Designing a minibinder against Nickel-responsive regulator 1

An isoleucine at the very end of Nickel-responsive regulator 1 is the only loop residue in a site otherwise built from strands. An 86-residue helical minibinder was modelled against this surface. All structures and binding outcomes here came from computation, not measurement.

Target sequence: MPILSFSVPEQMVEAMDEIQKTRGFSGRSELVRASIRLMFEDTKEKNSLKGPKNAILVVTHNEDNEESVTRLKHRFEEIVRTHIHNKITRNNCVELFLLEGDGPRVAAMTEAFQKDDGMKSVKLLTI

Starting binder: NSPARIMKRILKKLAKILLELLRGEVDDYEKTRAKLEKYEAQLEEFEENDGDDEDARNIYEAAVMVLAKAKELLAELEAEEAEAQQ

The predicted pose of the binder on its target:
């Protein structure tokens, strides 16, 4: 069994410790394995999107990440029917994208937001 | 049925209404308003009873945002119809 080491931001370490405690993982290795399995399941679901789709993409982030959201929105602007944004607090901005477009592009947009470390939560709901 | 699943269902229904309004596919504004009021009541129940589930709360906030936008657009369409009948 290989031993690997990774560099992660301090705030992510805090999140990992909280998740491990609340979800009952026996250690960081168990958490990492569970997280990777969840990622494989998510990838399979996104790869099943076909043809024209309507979807809702909900993203939460801190105020400091507004430029990243704007850049990602422009990258996928052709599938964004409307964009609604609300700043609940400086640390909880909610973006809602009503999407209408090709399924693979919807999946690509979702993945681009998921890969951005500045996004706290990214949820895709097909309609 | 978890609170998050209930909120996702409401969000999906509201988003469908908003999409129909944006496409100009709504022809019965009173029926649409009644639907929006029904969903608004359900969101108020969530705030009173299920507010501690963070996953559900984030979806709830999105649903409130969609509801507000749908009500705004519907009011604009109702006003345009009233002017056209003068």
């Amino acid at each position: 069994m290989p031993i690997l080491s990774f560099s992660v931001p301090e705030q992510m370490v805090e999140a990992m410790d909280e998740i491990q405690k609340t979800r009952g993982f026996s250690g960081r290795s168990e958490l990492v394995r569970a997280s990777i399995r969840l990622m494989f399941e998510d990838t399979k679901e996104k790869n099943s999107l076909k043809g024209p789709k309507n979807a809702i993409l909900v993203v939460t982030h801190n105020e400091d990440n507004e430029e990243s959201v704007t850049r990602l929105k422009h990258r996928f602007e052709e599938i964004v029917r409307t964009h609604i944004h609300n700043k609940i607090t400086r640390n909880n901005c909610v973006e809602l994208f009503l999407l209408e477009g090709d399924g693979p592009r919807v999946a690509a947009m979702t993945e681009a937001f998921q890969k951005d470390d500045g996004m706290k939560s990214v949820k895709l709901l097909t309609i | 049925n978890s609170p998050a699943r209930i909120m996702k269902r409401i969000l999906k229904k509201l988003a469908k209404i908003l999409l129909e309004l944006l496409r100009g596919e709504v022809d019965d504004y009173e029926k649409t308003r009644a639907k929006l009021e029904k969903y608004e009541a359900q969101l108020e129940e969530f705030e009173e009873n299920d507010g501690d589930d963070e996953d559900a709360r984030n979806i709830y906030e999105a649903a409130v945002m969609v509801l507000a936008k749908a009500k705004e657009l519907l009011a604009e369409l109702e006003a345009e119809e009233a002017e056209a009948q003068q």

Helices 1 and 3 of the binder lay across target side chains including Ile56, Val58, Val94, Leu96 and Leu98, with the charged Glu100 and Lys123 nearby. Each trial edited the binder and was compared with the parent sequence, the best design up to that point.

1. Lys8Thr + Ala15Ile + Leu22Ala altered helix 1. Lys8 had rested on target Leu125 and Ala15 on Ile56, while Leu22 lay against target Arg81 and Thr82, with a backbone hydrogen bond to Arg81. Predicted affinity fell steeply, and no reliable bound arrangement emerged. Crowding at position 15 or lost packing at the other two could have been responsible.

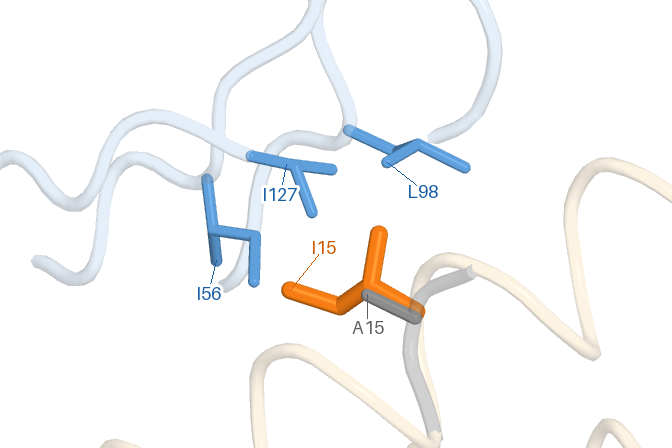
Ala15Ile, overlaid on the earlier design's pose near target Ile56, Leu98 and Ile127, with the old side chain gray, the new one orange and target residues blue. These views use one predicted model apiece and draw its polar contacts as dashes; only those that persist from model to model count as bonds in the text.

2. Leu11Met + Arg23Gly + Lys69Leu involved both helices. Leu11 had touched target Ile56 and Leu125, and Lys69 target Ile84. Arg23 had hydrogen-bonded to target Asn54 and formed a salt bridge with Glu100. The combination was predicted to diminish binding severely. The binder could not be placed with confidence, though glycine necessarily gave up both of the arginine's polar links.

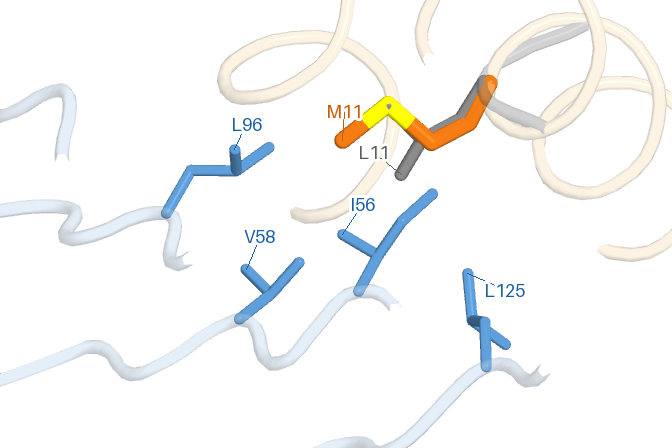
Leu11Met, overlaid on the earlier design's pose near target Ile56, Val58, Leu96 and Leu125.

3. Glu61Ile replaced a helix 3 glutamate that only grazed target Ile88. Predicted affinity rose sharply, and the variant became the parent sequence. The isoleucine settled against target Ile88 and Val94. Taking a charge away from this nonpolar patch may have mattered as much as the added packing.

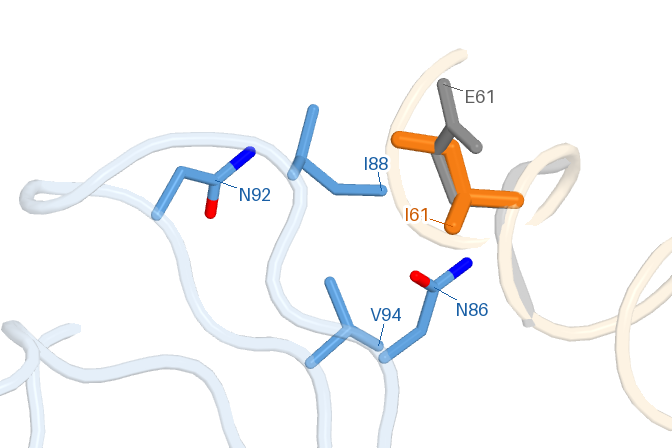
Glu61Ile with target Asn86, Ile88, Asn92 and Val94.

4. Lys16Phe changed a helix 1 lysine that leaned on the target's terminal Ile127. The edit was predicted to diminish binding and was dropped. Phenylalanine touched the same residue, so the contacts offered no explanation. Possibly the lysine's charge suited the nearby carboxylate that ends the target chain.

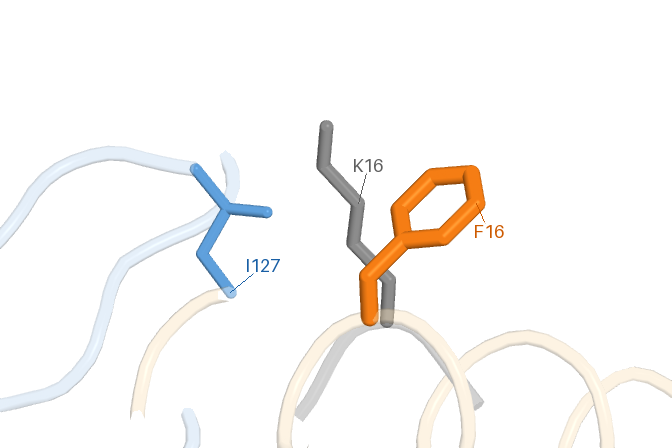
Lys16Phe beside target Ile127.

5. Ile59Leu + Val66Ser + Leu77Ala all lay in helix 3, where only Val66 had held a steady contact, with target Leu96. Together they were predicted to boost binding, and all three were carried forward. Ser66 now just brushed Leu96, Leu59 grazed target Leu125, and Ala77 stayed clear. Binder Asp55 gained packing against its salt-bridge partner, target Lys123. The helix may have seated differently, but these small changes did not clearly explain the gain.

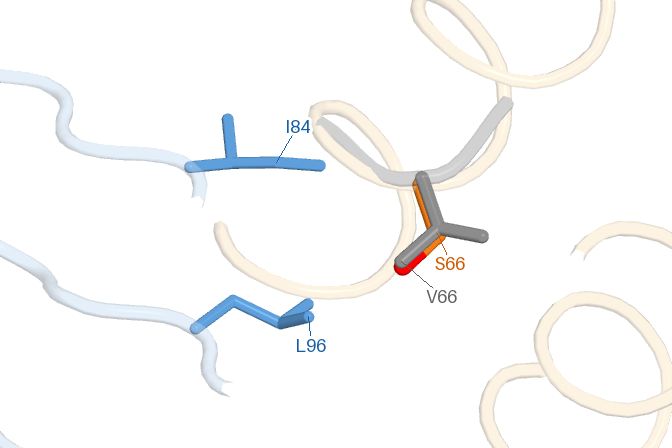
Val66Ser with target Ile84 and Leu96.

6. Lys12Arg exchanged one basic residue for another where the lysine lay against target Leu125. Predicted affinity held about level, and the parent sequence stayed. Arginine hydrogen-bonded to the backbone of target Thr126, while binder Asp55 lost its packing on target Lys123. The two changes may have offset each other.

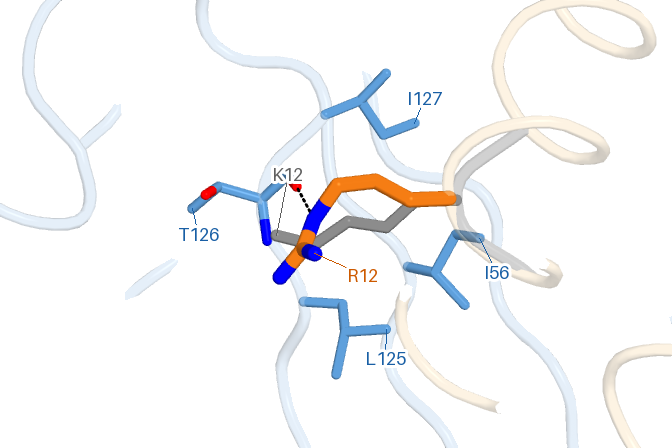
Lys12Arg with target Ile56, Leu125, Thr126 and Ile127.

7. Arg23Gln put a neutral side chain in place of the arginine linked to target Asn54 and Glu100. Predicted affinity fell, and the edit was discarded. Glutamine hardly reached target Arg81 and Glu100, and both polar links were gone. The position probably needed arginine's length and positive charge.

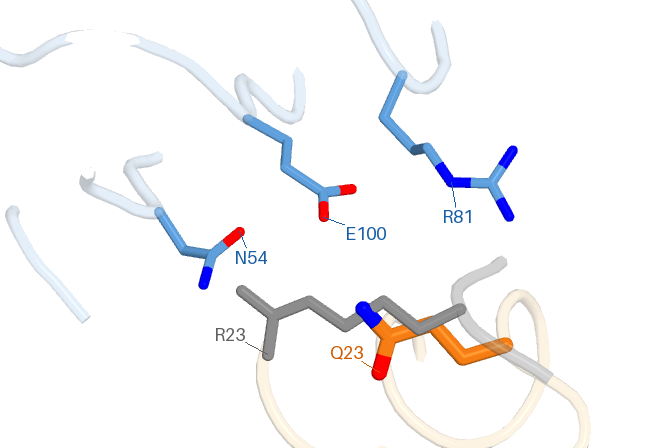
Arg23Gln with target Asn54, Arg81 and Glu100.

8. Ala62Lys lengthened a helix 3 residue that sat on target Val58. This was predicted to diminish binding drastically, leaving no dependable model of the complex. A long, charged side chain probably could not fit against this hydrophobic stretch of the sheet.

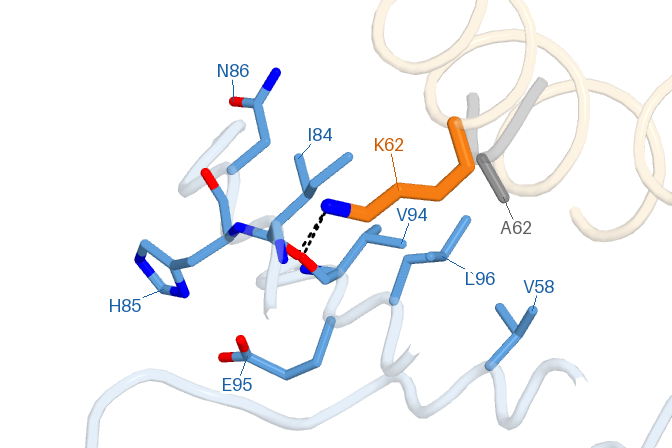
Ala62Lys with target Val58, Ile84, Val94 and Leu96.

9. Lys12Arg + Ala15Gly + Asn58Leu spanned both helices. Lys12 had touched target Leu125, Ala15 target Ile56 and Ile127, and Asn58 target Thr60. Predicted affinity rose, making this the new parent sequence. Leu58 spread across target Val58, Thr60, Val94 and Lys123. Arg12 lay on target Leu125 and Ile127 and bonded to the Thr126 backbone, while Gly15 made only glancing contact. Binder Leu19 also reached target Ile127, although Ile61 lost target Ile88 and Met65 lost His85. Since Lys12Arg alone had been neutral, the leucine's broader packing or a closer approach at the glycine seemed likelier causes.

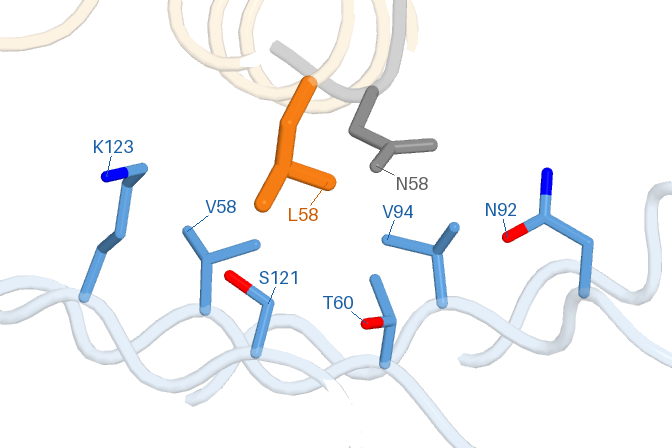
Asn58Leu with target Val58, Thr60, Val94 and Lys123.

10. Leu19Val + Ala62Leu + Lys69Arg changed three packing residues. Leu19 had covered target Asn54, Leu98 and Ile127, Ala62 target Val58, and Lys69 target Ile84. A large fall in predicted affinity followed. Val19 no longer reached Ile127, Leu62 added target Val94 and Leu96, and Arg69 traded Ile84 for a hydrogen bond to target Thr82. Binder Leu11, Arg12 and Asp55 each lost some packing, suggesting that extra bulk at 62 may have wedged the binder away.

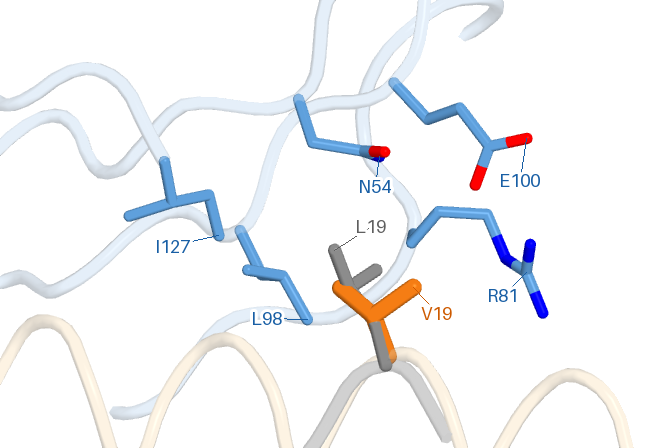
Leu19Val with target Asn54, Leu98 and Ile127.

11. Arg12Glu + Leu19Met + Ile61Asn came next. Arg12 had engaged target Leu125, Thr126 and Ile127, Leu19 target Asn54, Leu98 and Ile127, and Ile61 target Val94. Predicted binding was essentially unchanged, so the parent sequence remained. Glu12 kept the packing without the hydrogen bond, Met19 swapped Ile127 for target Glu100, and Asn61 touched target Ile88. Binder Leu58 lost target Thr60 and Val94, while Met65 regained His85. Unless opposing effects cancelled, position 12 did not need a positive charge, and a neutral polar residue could serve at 61.

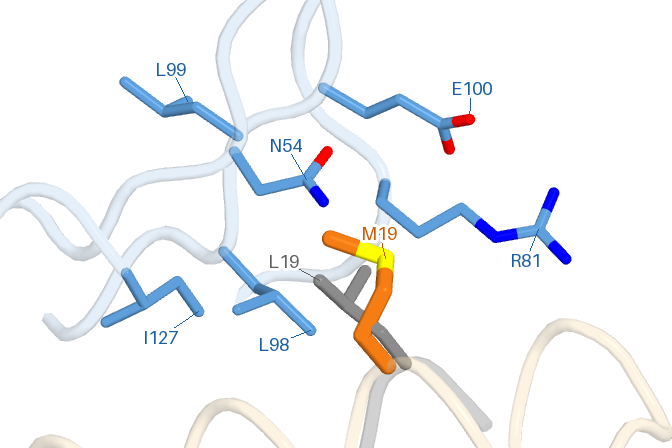
Leu19Met with target Asn54, Leu98, Glu100 and Ile127.

12. Arg23Gly + Asp55Ala + Leu58Gln altered the partners of target Glu100 and Lys123. Arg23 had paired with Glu100 and Asn54, Asp55 with Lys123, and Leu58 had covered target Val58, Thr60, Val94 and Lys123. The set was predicted to diminish binding and was not kept. Gly23 and Ala55 made little or no contact, and Gln58 held only Thr60, now with a hydrogen bond. That bond probably could not repay two lost salt bridges and reduced packing.

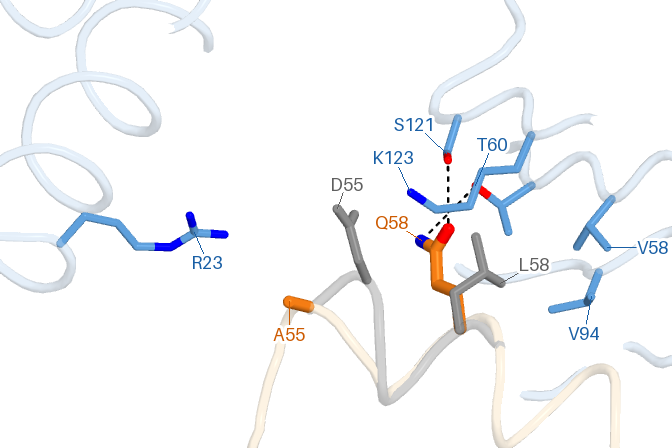
Leu58Gln and Asp55Ala with target Val58, Thr60, Val94 and Lys123.

13. Lys16Leu + Arg23Glu + Leu58Gln replaced the lysine on target Ile127, the arginine bound to target Asn54 and Glu100, and the leucine over target Val58, Thr60, Val94 and Lys123. Predicted affinity fell heavily. Leu16 still touched Ile127, and Gln58 bonded to target Ser121 but left both valines. Glu23 formed a salt bridge with target Arg81 yet sat close to Glu100, and repulsion between those like charges plausibly contributed.

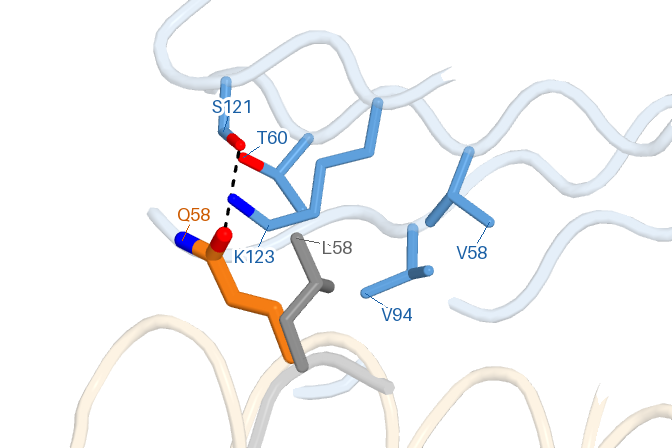
Leu58Gln with target Val58, Thr60, Val94, Ser121 and Lys123.

14. Leu11Val shortened the helix 1 residue lying on target Ile56 and Leu125. Predicted affinity scarcely moved, and the parent sequence was retained. Valine kept both contacts, while binder Arg12 lost target Leu125 and Met65 picked up His85. A smaller aliphatic side chain apparently sufficed.

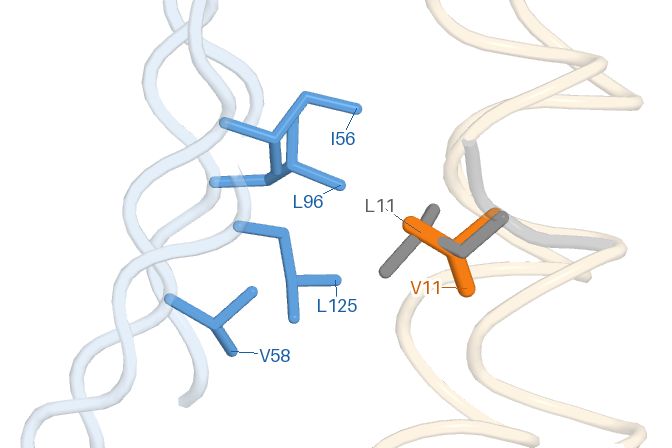
Leu11Val with target Ile56, Val58, Leu96 and Leu125.

15. Ala62Lys was tried on the current parent sequence, where the alanine still sat on target Val58. Once more it was predicted to diminish binding greatly, and no credible complex was found. The intervening edits had apparently made no room for a buried lysine.

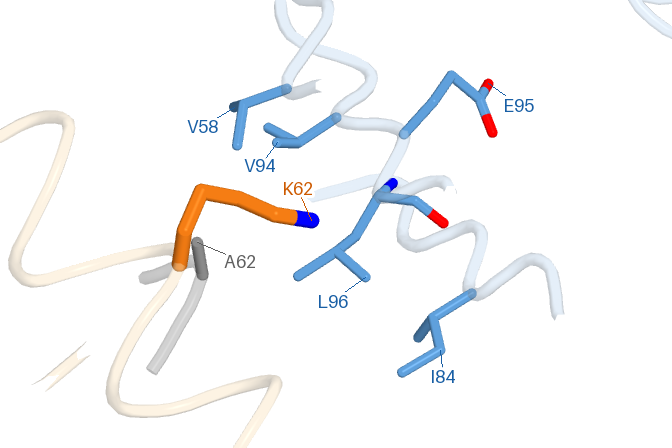
Ala62Lys with target Val58, Ile84, Val94 and Leu96.

16. Arg23Tyr + Leu59Glu + Ala62Leu changed the arginine linked to target Asn54 and Glu100, a leucine that grazed target Lys123, and the alanine on target Val58. Predicted affinity plunged, and the binder's placement became uncertain. Losing the salt bridge and enlarging position 62 both echoed earlier setbacks, though neither was isolated here.

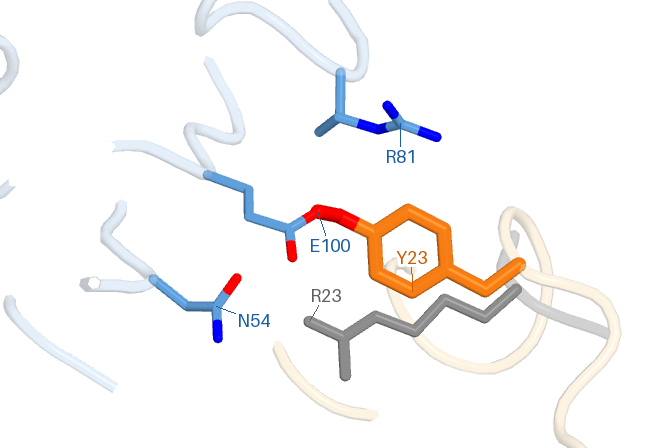
Arg23Tyr with target Asn54, Arg81 and Glu100.

17. Arg12Leu + Leu58Trp + Met65Asn edited both helices. Arg12 had engaged target Leu125, Thr126 and Ile127, Leu58 target Val58, Thr60, Val94 and Lys123, and Met65 target Ile84, Asn86 and Val94. The result was a steep fall in predicted affinity. Leu12 kept the packing but lost the backbone bond. Trp58 left Val58 and Lys123 and reached target Asn92, while Asn65 bonded to Asn86 and lost Val94. An oversized ring and a polar replacement for methionine probably both fitted this surface poorly.

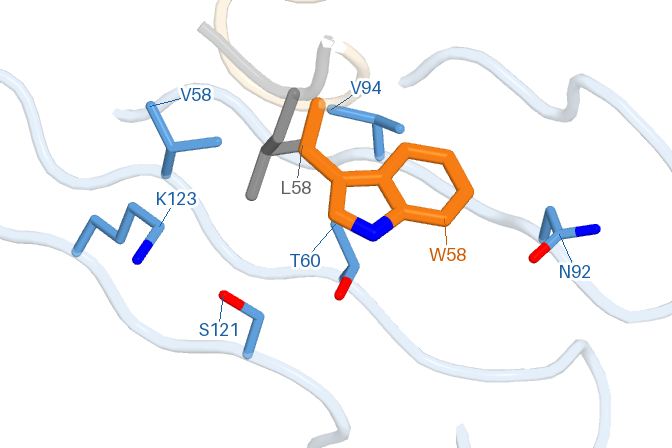
Leu58Trp with target Val58, Thr60, Asn92, Val94 and Lys123.

The best design overall came from trial 9 and carried Lys12Arg + Ala15Gly + Asn58Leu + Ile59Leu + Glu61Ile + Val66Ser + Leu77Ala. Its interface was modelled with confidence, and its predicted binding was far stronger than the starting binder's.

Final binder: NSPARIMKRILRKLGKILLELLRGEVDDYEKTRAKLEKYEAQLEEFEENDGDDEDARLLYIAAVMSLAKAKELLAEAEAEEAEAQQ

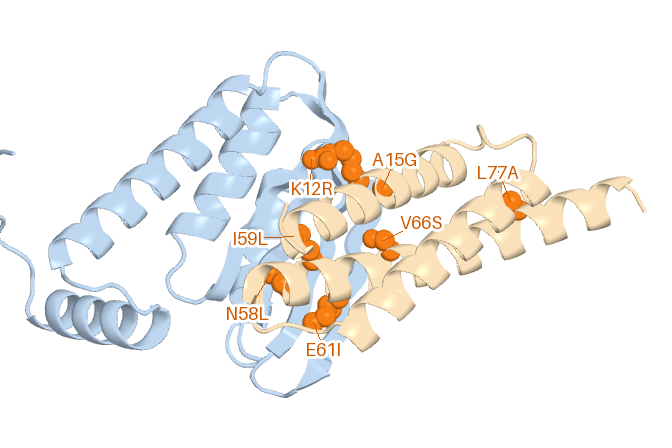
The final complex, with the target pale blue, the binder pale orange and side chains that differ from the start as orange spheres.

The predictions favored a close-fitting aliphatic face with charged partners at its edges. On the binder, that meant leucine or valine at 11, leucine at 19, 22 and 58, methionine at 65, and an uncharged residue such as isoleucine at 61. Small residues suited positions 15 and 62, over target Ile56 and Val58. Binder Arg23 paired with target Asn54 and Glu100, and binder Asp55 with target Lys123, while position 12 seemed tolerant. Single edits argued against lysine at 62, glutamate at 61, glutamine at 23 and phenylalanine in place of Lys16. Combined edits suggested, less firmly, avoiding bulk at 15 and 62, an acid at 23, tryptophan or glutamine at 58, and asparagine at 65.